# An antibody Fv against a staphylococcal thiamine-binding domain

The binder covers one face of a helix, the edge of a nearby strand and part of an acidic tail on its target, a thiamine-binding protein domain-containing protein from Staphylococcaceae. Every structure here is predicted, and every binding outcome is computed from those structures rather than measured.

Target: MNYLMSVQVLPYHPGDAQVYSHTTGAIELIENSGLTHFVGPQETTVEGSLDELFNLVKKINAHLANEGCEHVTTNIKLVQSKEENNIKDILKDYYEFEDDE

Starting Fv: VH: QVQLVQSGAEVKKPGSSVKVSCKASGGTLNQRAVSWVRQAPGQGLEWMGGIIPFFGITNYAQKFQGRVTITADESTSTAYMELSSLRSEDTAVYYCARGKYPSSLTGMAVWGKGTTVTVSS VL: QSVLTQPPSVSAAPGQKVTISCSGSSSNIGGHFVSWYQQLPGTAPKLLIYDDKPGSSGIPDRFSGSKSGTSATLGITGLQTGDEADYYCGTRENPLNDNAVFGGGTKLTVL

Predicted structure:
Amino acid sequence: MNYLMSVQVLPYHPGDAQVYSHTTGAIELIENSGLTHFVGPQETTVEGSLDELFNLVKKINAHLANEGCEHVTTNIKLVQSKEENNIKDILKDYYEFEDDE
Amino acid sequence: QVQLVQSGAEVKKPGSSVKVSCKASGGTLNQRAVSWVRQAPGQGLEWMGGIIPFFGITNYAQKFQGRVTITADESTSTAYMELSSLRSEDTAVYYCARGKYPSSLTGMAVWGKGTTVTVSS
Amino acid sequence: QSVLTQPPSVSAAPGQKVTISCSGSSSNIGGHFVSWYQQLPGTAPKLLIYDDKPGSSGIPDRFSGSKSGTSATLGITGLQTGDEADYYCGTRENPLNDNAVFGGGTKLTVL
Repeated sequence: MNYLMSVQVLPYHPGDAQVYSHTTGAIELIENSGLTHFVGPQETTVEGSLDELFNLVKKINAHLANEGCEHVTTNIKLVQSKEENNIKDILKDYYEFEDDE
Repeated sequence: QVQLVQSGAEVKKPGSSVKVSCKASGGTLNQRAVSWVRQAPGQGLEWMGGIIPFFGITNYAQKFQGRVTITADESTSTAYMELSSLRSEDTAVYYCARGKYPSSLTGMAVWGKGTTVTVSS
Repeated sequence: QSVLTQPPSVSAAPGQKVTISCSGSSSNIGGHFVSWYQQLPGTAPKLLIYDDKPGSSGIPDRFSGSKSGTSATLGITGLQTGDEADYYCGTRENPLNDNAVFGGGTKLTVL
């Protein structure tokens, strides 16, 4: 069973005005998760089971805490549907996906 | 299969500059991160810098800050590295490498065959 | 001196297992994925392992990667003479920038 999740992290690290490198690190966790995903300009959309998606959210938040971020806002949009929605079908007319691996 | 084709070997005098190109063949750079890595004779790999076009990021190792410029042209699928104020210790093989993921300068999945740059008087 | 420390060389007999270590810090290995590269004599490096996964579908499963704390390990089982090469670990230098860094390299000899 597949869900779609949009995720955006807003990490805060005291004394570090640039949080960009924390964000790219979080996106890399998604990219290396093995889940189908699409990195957008404001958020990353991920396809997976509910357990897979929330395990990924746990990993991202643990990672940012380990980097010393004292505050992290995680924005999540979760889509559950009876009809199959997947990233590649939604975007097939606009984006050419490379093969896995 | 994407391959990275690098420009040919160069012999340079101290104080000059060299610009090495790296063109994707059989595909594109696909907004992927591109790193430049050099290897002096008998030495290990040394990361010089890289570009993450998707995020508009260009980063340089501190050792090369001020001497290296890295750019990419997605329309021609070509990345460039220019090293100025050359010295004899800049004699090395210079590799370009395309990252596995767009967001990261690590995980260098596709490598060029290298460009030998020799700096001698 | 590299920020990531590797033994200069290791050796083992054909068919044996060998491990190659890569030691760093909490700011690099401890918080980021570790890559392993194989460089056969006279060739460009090849991505062997990214995190705990093969770098590509063509990488034999006898190559494996793992990490614990601030140290990463490349494991190679069923050693073959064709595995003689230099091996490099690589990771993100620190959480404050996107820079990459390599270990100093390990020469594997198959005796």

Numbering runs sequentially along each chain, not by an antibody scheme. Binder residues are marked heavy or light, and all others belong to the target.

## Step 1: heavy F55→N/heavy Y101→H

Under heavy F55→N/heavy Y101→H, predicted affinity for the target goes down. In the starting design, heavy F55 in CDR-H2 rests on target Y20, T24 and I27, while heavy Y101 in CDR-H3 lies against E31 and N32 and hydrogen-bonds to both. The variant cannot be placed reliably, so its contacts are unknown, but smaller, more polar side chains probably cover these surfaces less well.

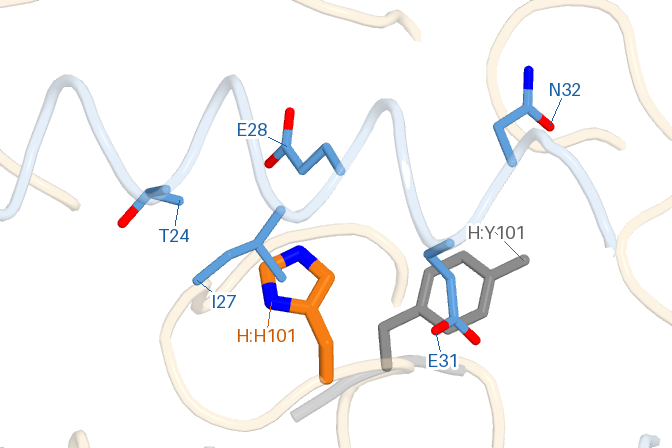
Heavy Y101→H near target E28, E31 and N32, with the old side chain gray, the new one orange and target residues blue. Throughout, dashed lines are the polar contacts of just the one model drawn; the text goes by what most predictions agree on, which may be fewer bonds.

## Step 2: heavy G99→A/heavy S103→A

If heavy G99→A/heavy S103→A is introduced, binding is expected to weaken. Both sit in CDR-H3, where heavy G99 has no lasting contact and heavy S103 touches target I27 and bonds to E31 through backbone and side chain. Alanine lacks that hydroxyl, but with no dependable model of the complex, the cause stays open.

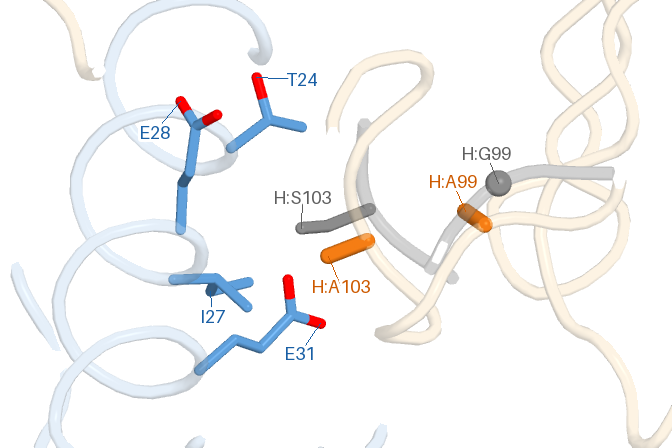
Heavy S103→A/heavy G99→A beside target T24, I27, E28 and E31.

## Step 3: heavy R32→A/heavy F54→L

The pair under test is heavy R32→A/heavy F54→L, and the result is a looser predicted binder than the best design so far. Heavy R32 in CDR-H1 forms a salt bridge with target E98, and heavy F54 leans on V39. The new binding mode is uncertain; losing either the charge or the ring could be responsible.

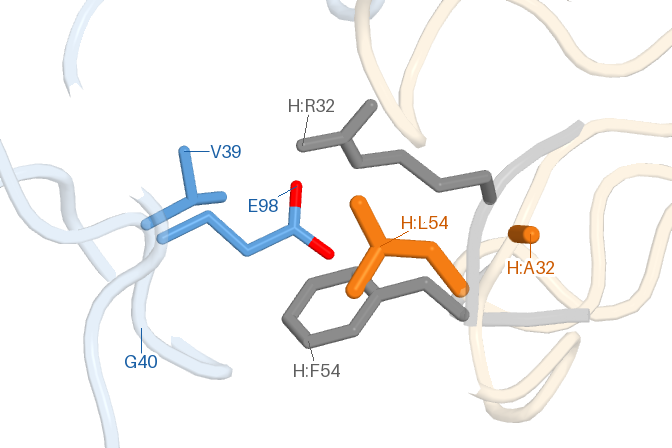
Heavy F54→L/heavy R32→A laid onto the earlier pose, with target V39, G40 and E98.

## Step 4: heavy Y101→Q/light F33→L

Under heavy Y101→Q/light F33→L, computed affinity falls. Light F33 in CDR-L1 covers target E28, L29 and N32, on the same stretch of helix as heavy Y101. No clear arrangement emerges for the variant, perhaps because neither replacement offers a broad, flat face.

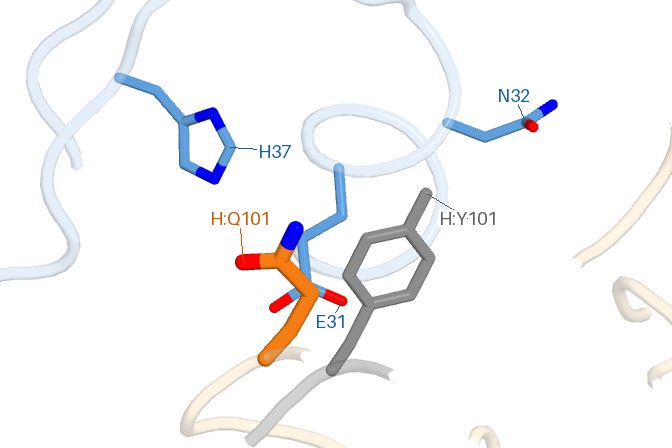
Heavy Y101→Q with target E31, N32 and H37.

## Step 5: heavy T106→N/light F33→N

If heavy T106→N/light F33→N is introduced, modelled binding weakens. Heavy T106 only grazes target E28, so the lost ring at light 33 is the likelier cause. The changes are not separated, however, and the variant's placement is unreliable.

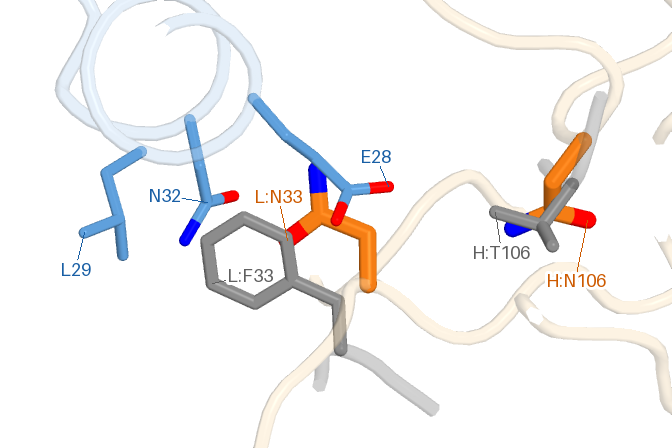
Light F33→N/heavy T106→N near target E28, L29 and N32.

## Step 6: heavy Y101→N/light L96→E

Next comes heavy Y101→N/light L96→E, which is predicted to bind more loosely. Light L96 in CDR-L3 brushes target D16 and S21, and a glutamate could be repelled by that aspartate. The complex is too uncertain to confirm this, and asparagine also gives up the tyrosine's long reach.

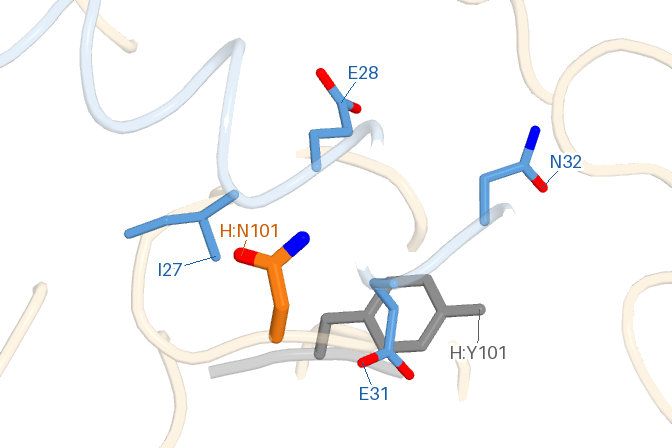
Heavy Y101→N with target I27, E28, E31 and N32.

## Step 7: heavy R98→Y/light P54→Y

Under heavy R98→Y/light P54→Y, predicted affinity drops. Heavy R98 pairs its charge with target E98, which tyrosine cannot do, while light P54 in CDR-L2 has no regular partner. The lost charge is a plausible explanation, though the variant's contacts are unresolved.

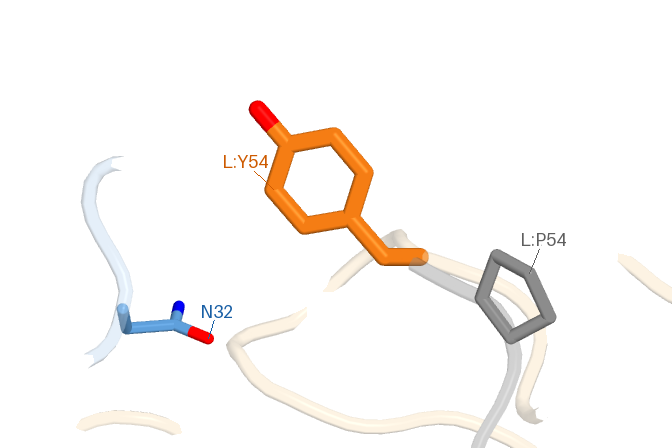
Light P54→Y laid onto the earlier pose, with target N32.

## Step 8: light P95→K/light N97→S

If light P95→K/light N97→S is introduced, binding is expected to weaken. Light P95 sits against target E67 and makes a backbone hydrogen bond to S21, which light N97 just reaches. The variant has no trustworthy placement. Proline's rigidity may be worth more here than a lysine near E67.

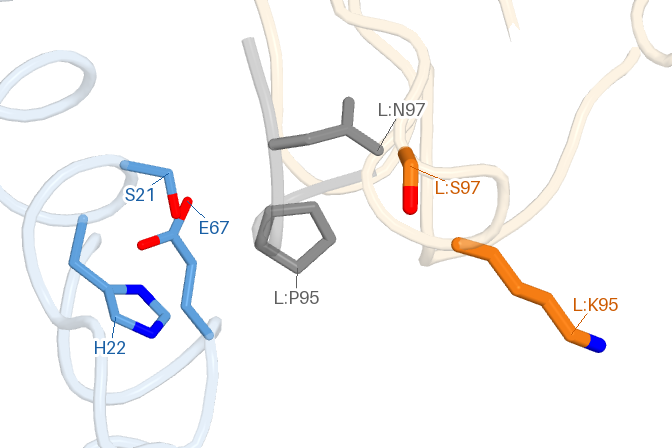
Light P95→K/light N97→S laid onto the earlier pose, with target S21, H22 and E67.

## Step 9: heavy F55→W/light S57→A

The combination heavy F55→W/light S57→A gives a looser predicted binder. Light S57 only skims target E101. Tryptophan may be too bulky for the patch at Y20, T24 and I27, but the model is too unsure to show it. The starting design remains the best design so far.

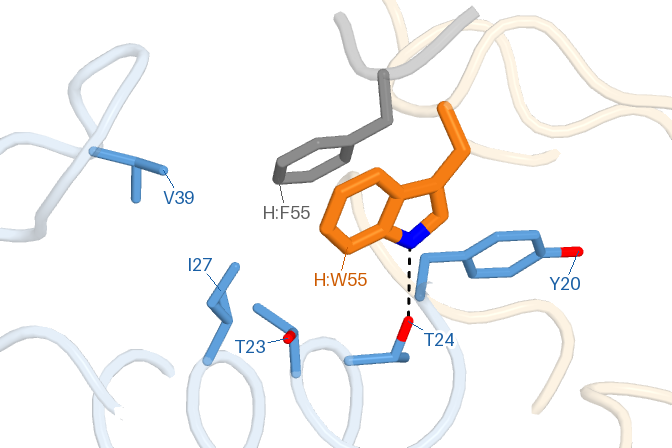
Heavy F55→W among target Y20, T23, T24, I27 and V39.

## Step 10: heavy N30→L/light D51→P

Under heavy N30→L/light D51→P, predicted affinity goes up, and both changes are carried forward. Light P51 in CDR-L2 settles against target N32, which the aspartate scarcely reached. Heavy 30 loses its faint touch on E98.

Elsewhere, heavy R32 gains a salt bridge to E101, heavy P102 meets V39 and light Y50 hydrogen-bonds to N32. Light K53 loses its bond to the N32 backbone, and light R92 stops resting on S21. The gain may reflect a general reseating of the loops.

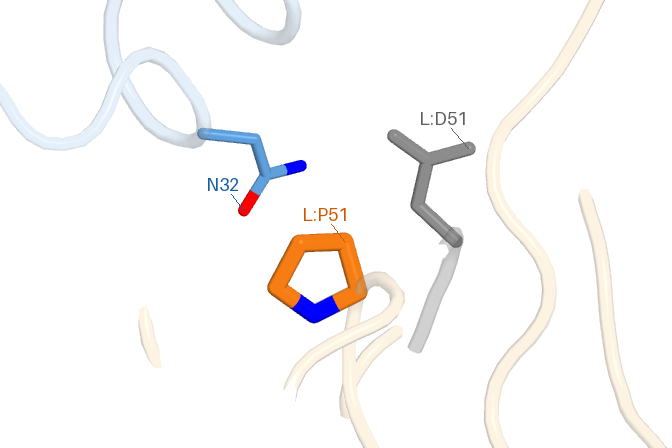
Light D51→P beside target N32.

## Step 11: heavy S103→A/light P51→D

If heavy S103→A/light P51→D is introduced, computed binding weakens, and the pair is dropped. Heavy A103 keeps the contact with target I27 and the backbone bond to E31, but loses the side-chain bond. Light D51 again hardly reaches N32, and the contacts just gained by heavy R32, heavy P102 and light Y50 disappear. The cost may lie in these combined losses.

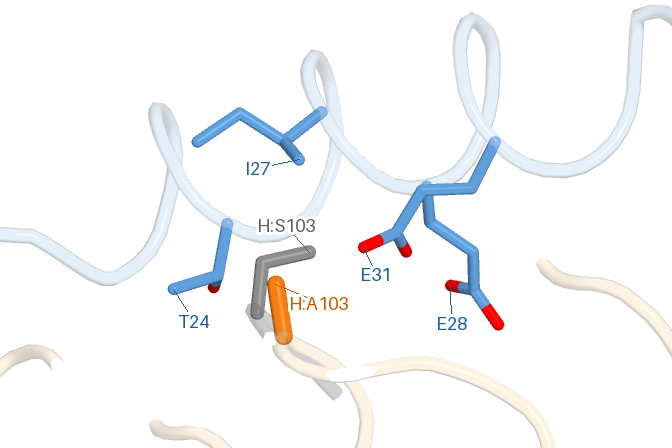
Heavy S103→A with target T24, I27, E28 and E31.

## Step 12: heavy P102→L/light D98→M

Here the pair is heavy P102→L/light D98→M, and it yields a tighter predicted binder that becomes the best design so far. Heavy L102 still contacts target V39 and adds a backbone hydrogen bond to E31, plausibly through the amide hydrogen that proline lacks. Light M98 in CDR-L3 trades a hydrogen bond to T24 for a backbone bond to Q18 and spreads across Q18, Y20, S21 and T24. A flexible, uncharged chain seems to suit this neutral patch.

Heavy S103 also gains contacts with T24 and the E28 backbone, and light L96 reaches H13, although heavy R32 lets go of E101.

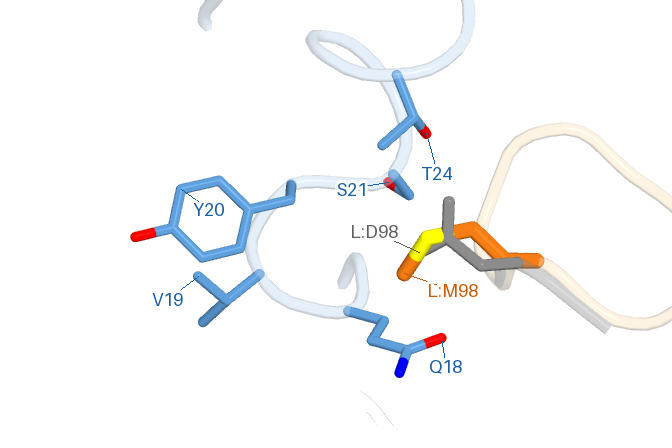
Light D98→M against target Q18, V19, Y20, S21 and T24.

## Step 13: heavy G99→A/light P51→D

Under heavy G99→A/light P51→D, modelled affinity rises, and both changes are kept. The restored light D51 now hydrogen-bonds to target N32, where proline only pressed against it. Light K53 regains the N32 backbone, and heavy Y101 extends onto E28. Heavy A99 makes no lasting contact but may stiffen CDR-H3. Each change appeared earlier in a weaker predicted binder, so their effects seem to depend on the surrounding residues.

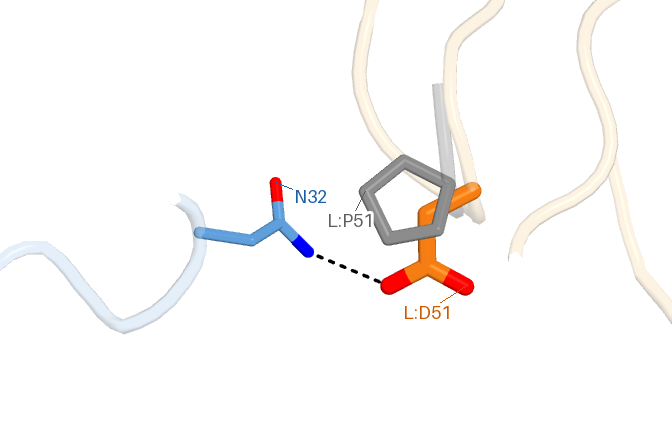
Light P51→D beside target N32.

## Step 14: heavy V34→L/heavy S103→A

If heavy V34→L/heavy S103→A is introduced, binding is predicted to stay about the same, and the pair is not adopted. Heavy 34 stays clear of the target. Heavy A103 loses the hydroxyl's bonds to target E28 and E31 but retains T24, I27 and the backbone bond to E31.

Heavy Q31 picks up Y95, E96 and E98, while heavy T28 and heavy R32 lose side-chain bonds to E98 and heavy Y101 leaves E28. Either the hydroxyl matters little here, or the new tail contacts compensate.

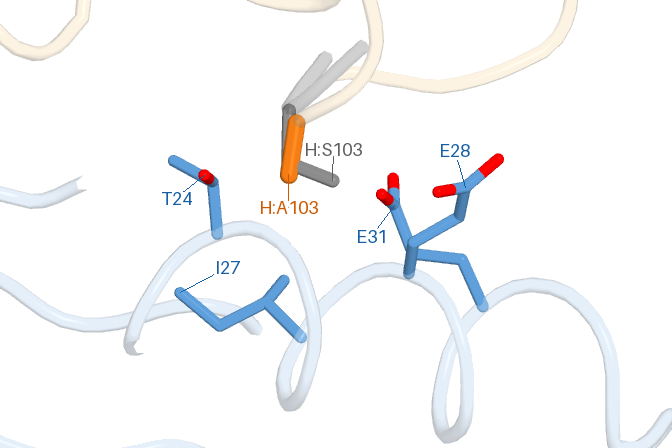
Heavy S103→A near target T24, I27, E28 and E31.

## Step 15: heavy G27→V/heavy S104→L

The changes evaluated are heavy G27→V/heavy S104→L, and the result is a far looser predicted binder, which is set aside. Heavy L104 still lies against target E28 but cannot hydrogen-bond to it, probably leaving the carboxylate poorly satisfied. Heavy V27 presses on E98, which glycine only grazed, while neighboring heavy T28 loses its bonds to that residue. Heavy F55 also slips off I27.

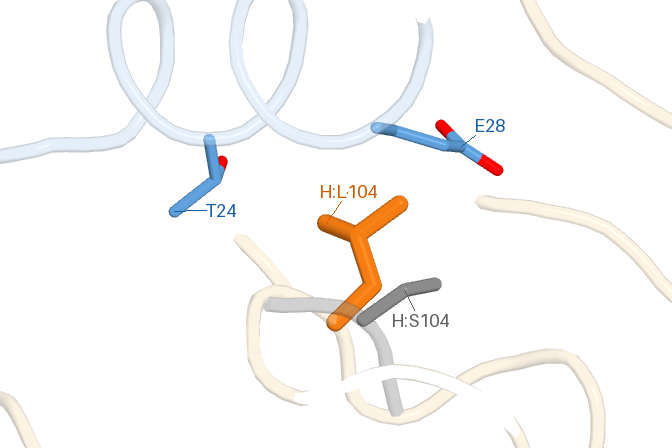
Heavy S104→L with target T24 and E28.

## Step 16: heavy Y101→H/heavy S104→Y

Under heavy Y101→H/heavy S104→Y, predicted affinity falls sharply, and neither change is kept. Heavy H101 merely rests on target E31, losing E28, N32 and the tyrosine's hydrogen bonds. Heavy Y104 makes no stable contact, suggesting that it does not fit the serine's space beside E28.

Heavy S103 and heavy T106 gain contacts with E28, and heavy L102 with I27. These apparently fail to offset the damage, which includes heavy F55 leaving T24 and I27 and heavy T28 losing its backbone bond to E98.

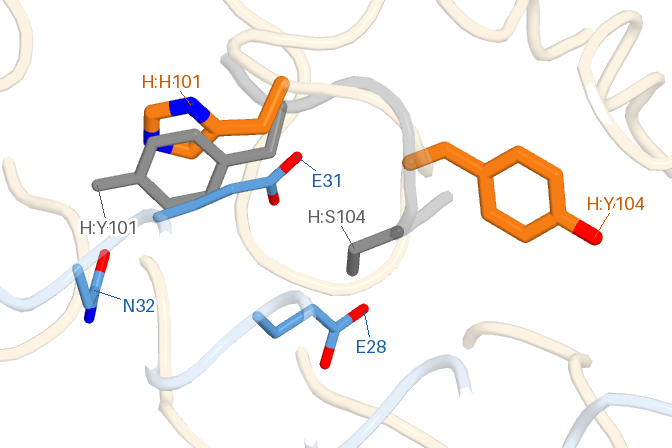
Heavy Y101→H/heavy S104→Y with target E28, E31 and N32.

## The resulting design

The best design overall comes from step 13. It carries heavy N30→L/heavy G99→A/heavy P102→L/light D98→M, with light 51 back at aspartate. It is predicted to bind far better than the start, and its interface is modelled with confidence.

Final Fv: VH: QVQLVQSGAEVKKPGSSVKVSCKASGGTLLQRAVSWVRQAPGQGLEWMGGIIPFFGITNYAQKFQGRVTITADESTSTAYMELSSLRSEDTAVYYCARAKYLSSLTGMAVWGKGTTVTVSS VL: QSVLTQPPSVSAAPGQKVTISCSGSSSNIGGHFVSWYQQLPGTAPKLLIYDDKPGSSGIPDRFSGSKSGTSATLGITGLQTGDEADYYCGTRENPLNMNAVFGGGTKLTVL

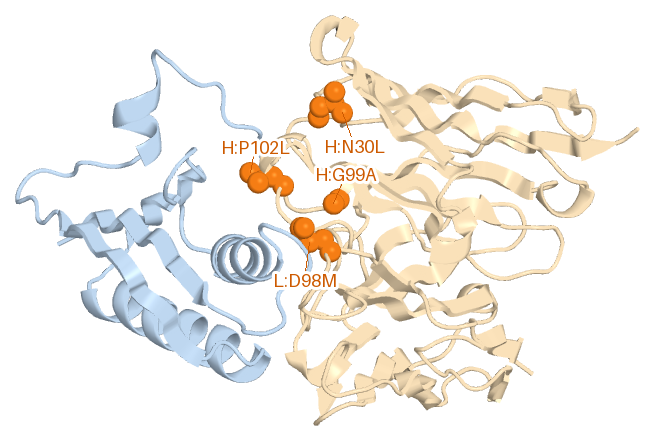
The whole final complex, with the target pale blue, the binder pale orange and side chains that differ from the start as orange spheres.

## What the predictions favor

All changes were made in pairs, so preferences at single positions are inferences. The helix from target T24 to N32 carries the core of the interface. The predictions favor aromatic rings along it, at heavy F55, heavy Y101 and light F33, and a small hydrogen-bond donor at heavy S104 facing E28. The hydroxyl of heavy S103 looks less essential, and light 51 can meet N32 as aspartate or proline, depending on context.

Around this core, the models favor hydrophobic side chains at heavy F54 and heavy L102 against target V39, with a free backbone amide at heavy 102 for E31. A long, uncharged residue at light 98 suits the patch from Q18 to T24, with light P95 alongside. On the acidic tail, target E98 is met by the positive charges of heavy R32 and heavy R98 and by hydrogen bonds from heavy T28.

The predictions argue against shrinking the aromatic residues, enlarging heavy 55, removing the arginines or replacing light P95. Above all, they disfavor bulk at heavy 104, a feature of both variants with the largest predicted losses.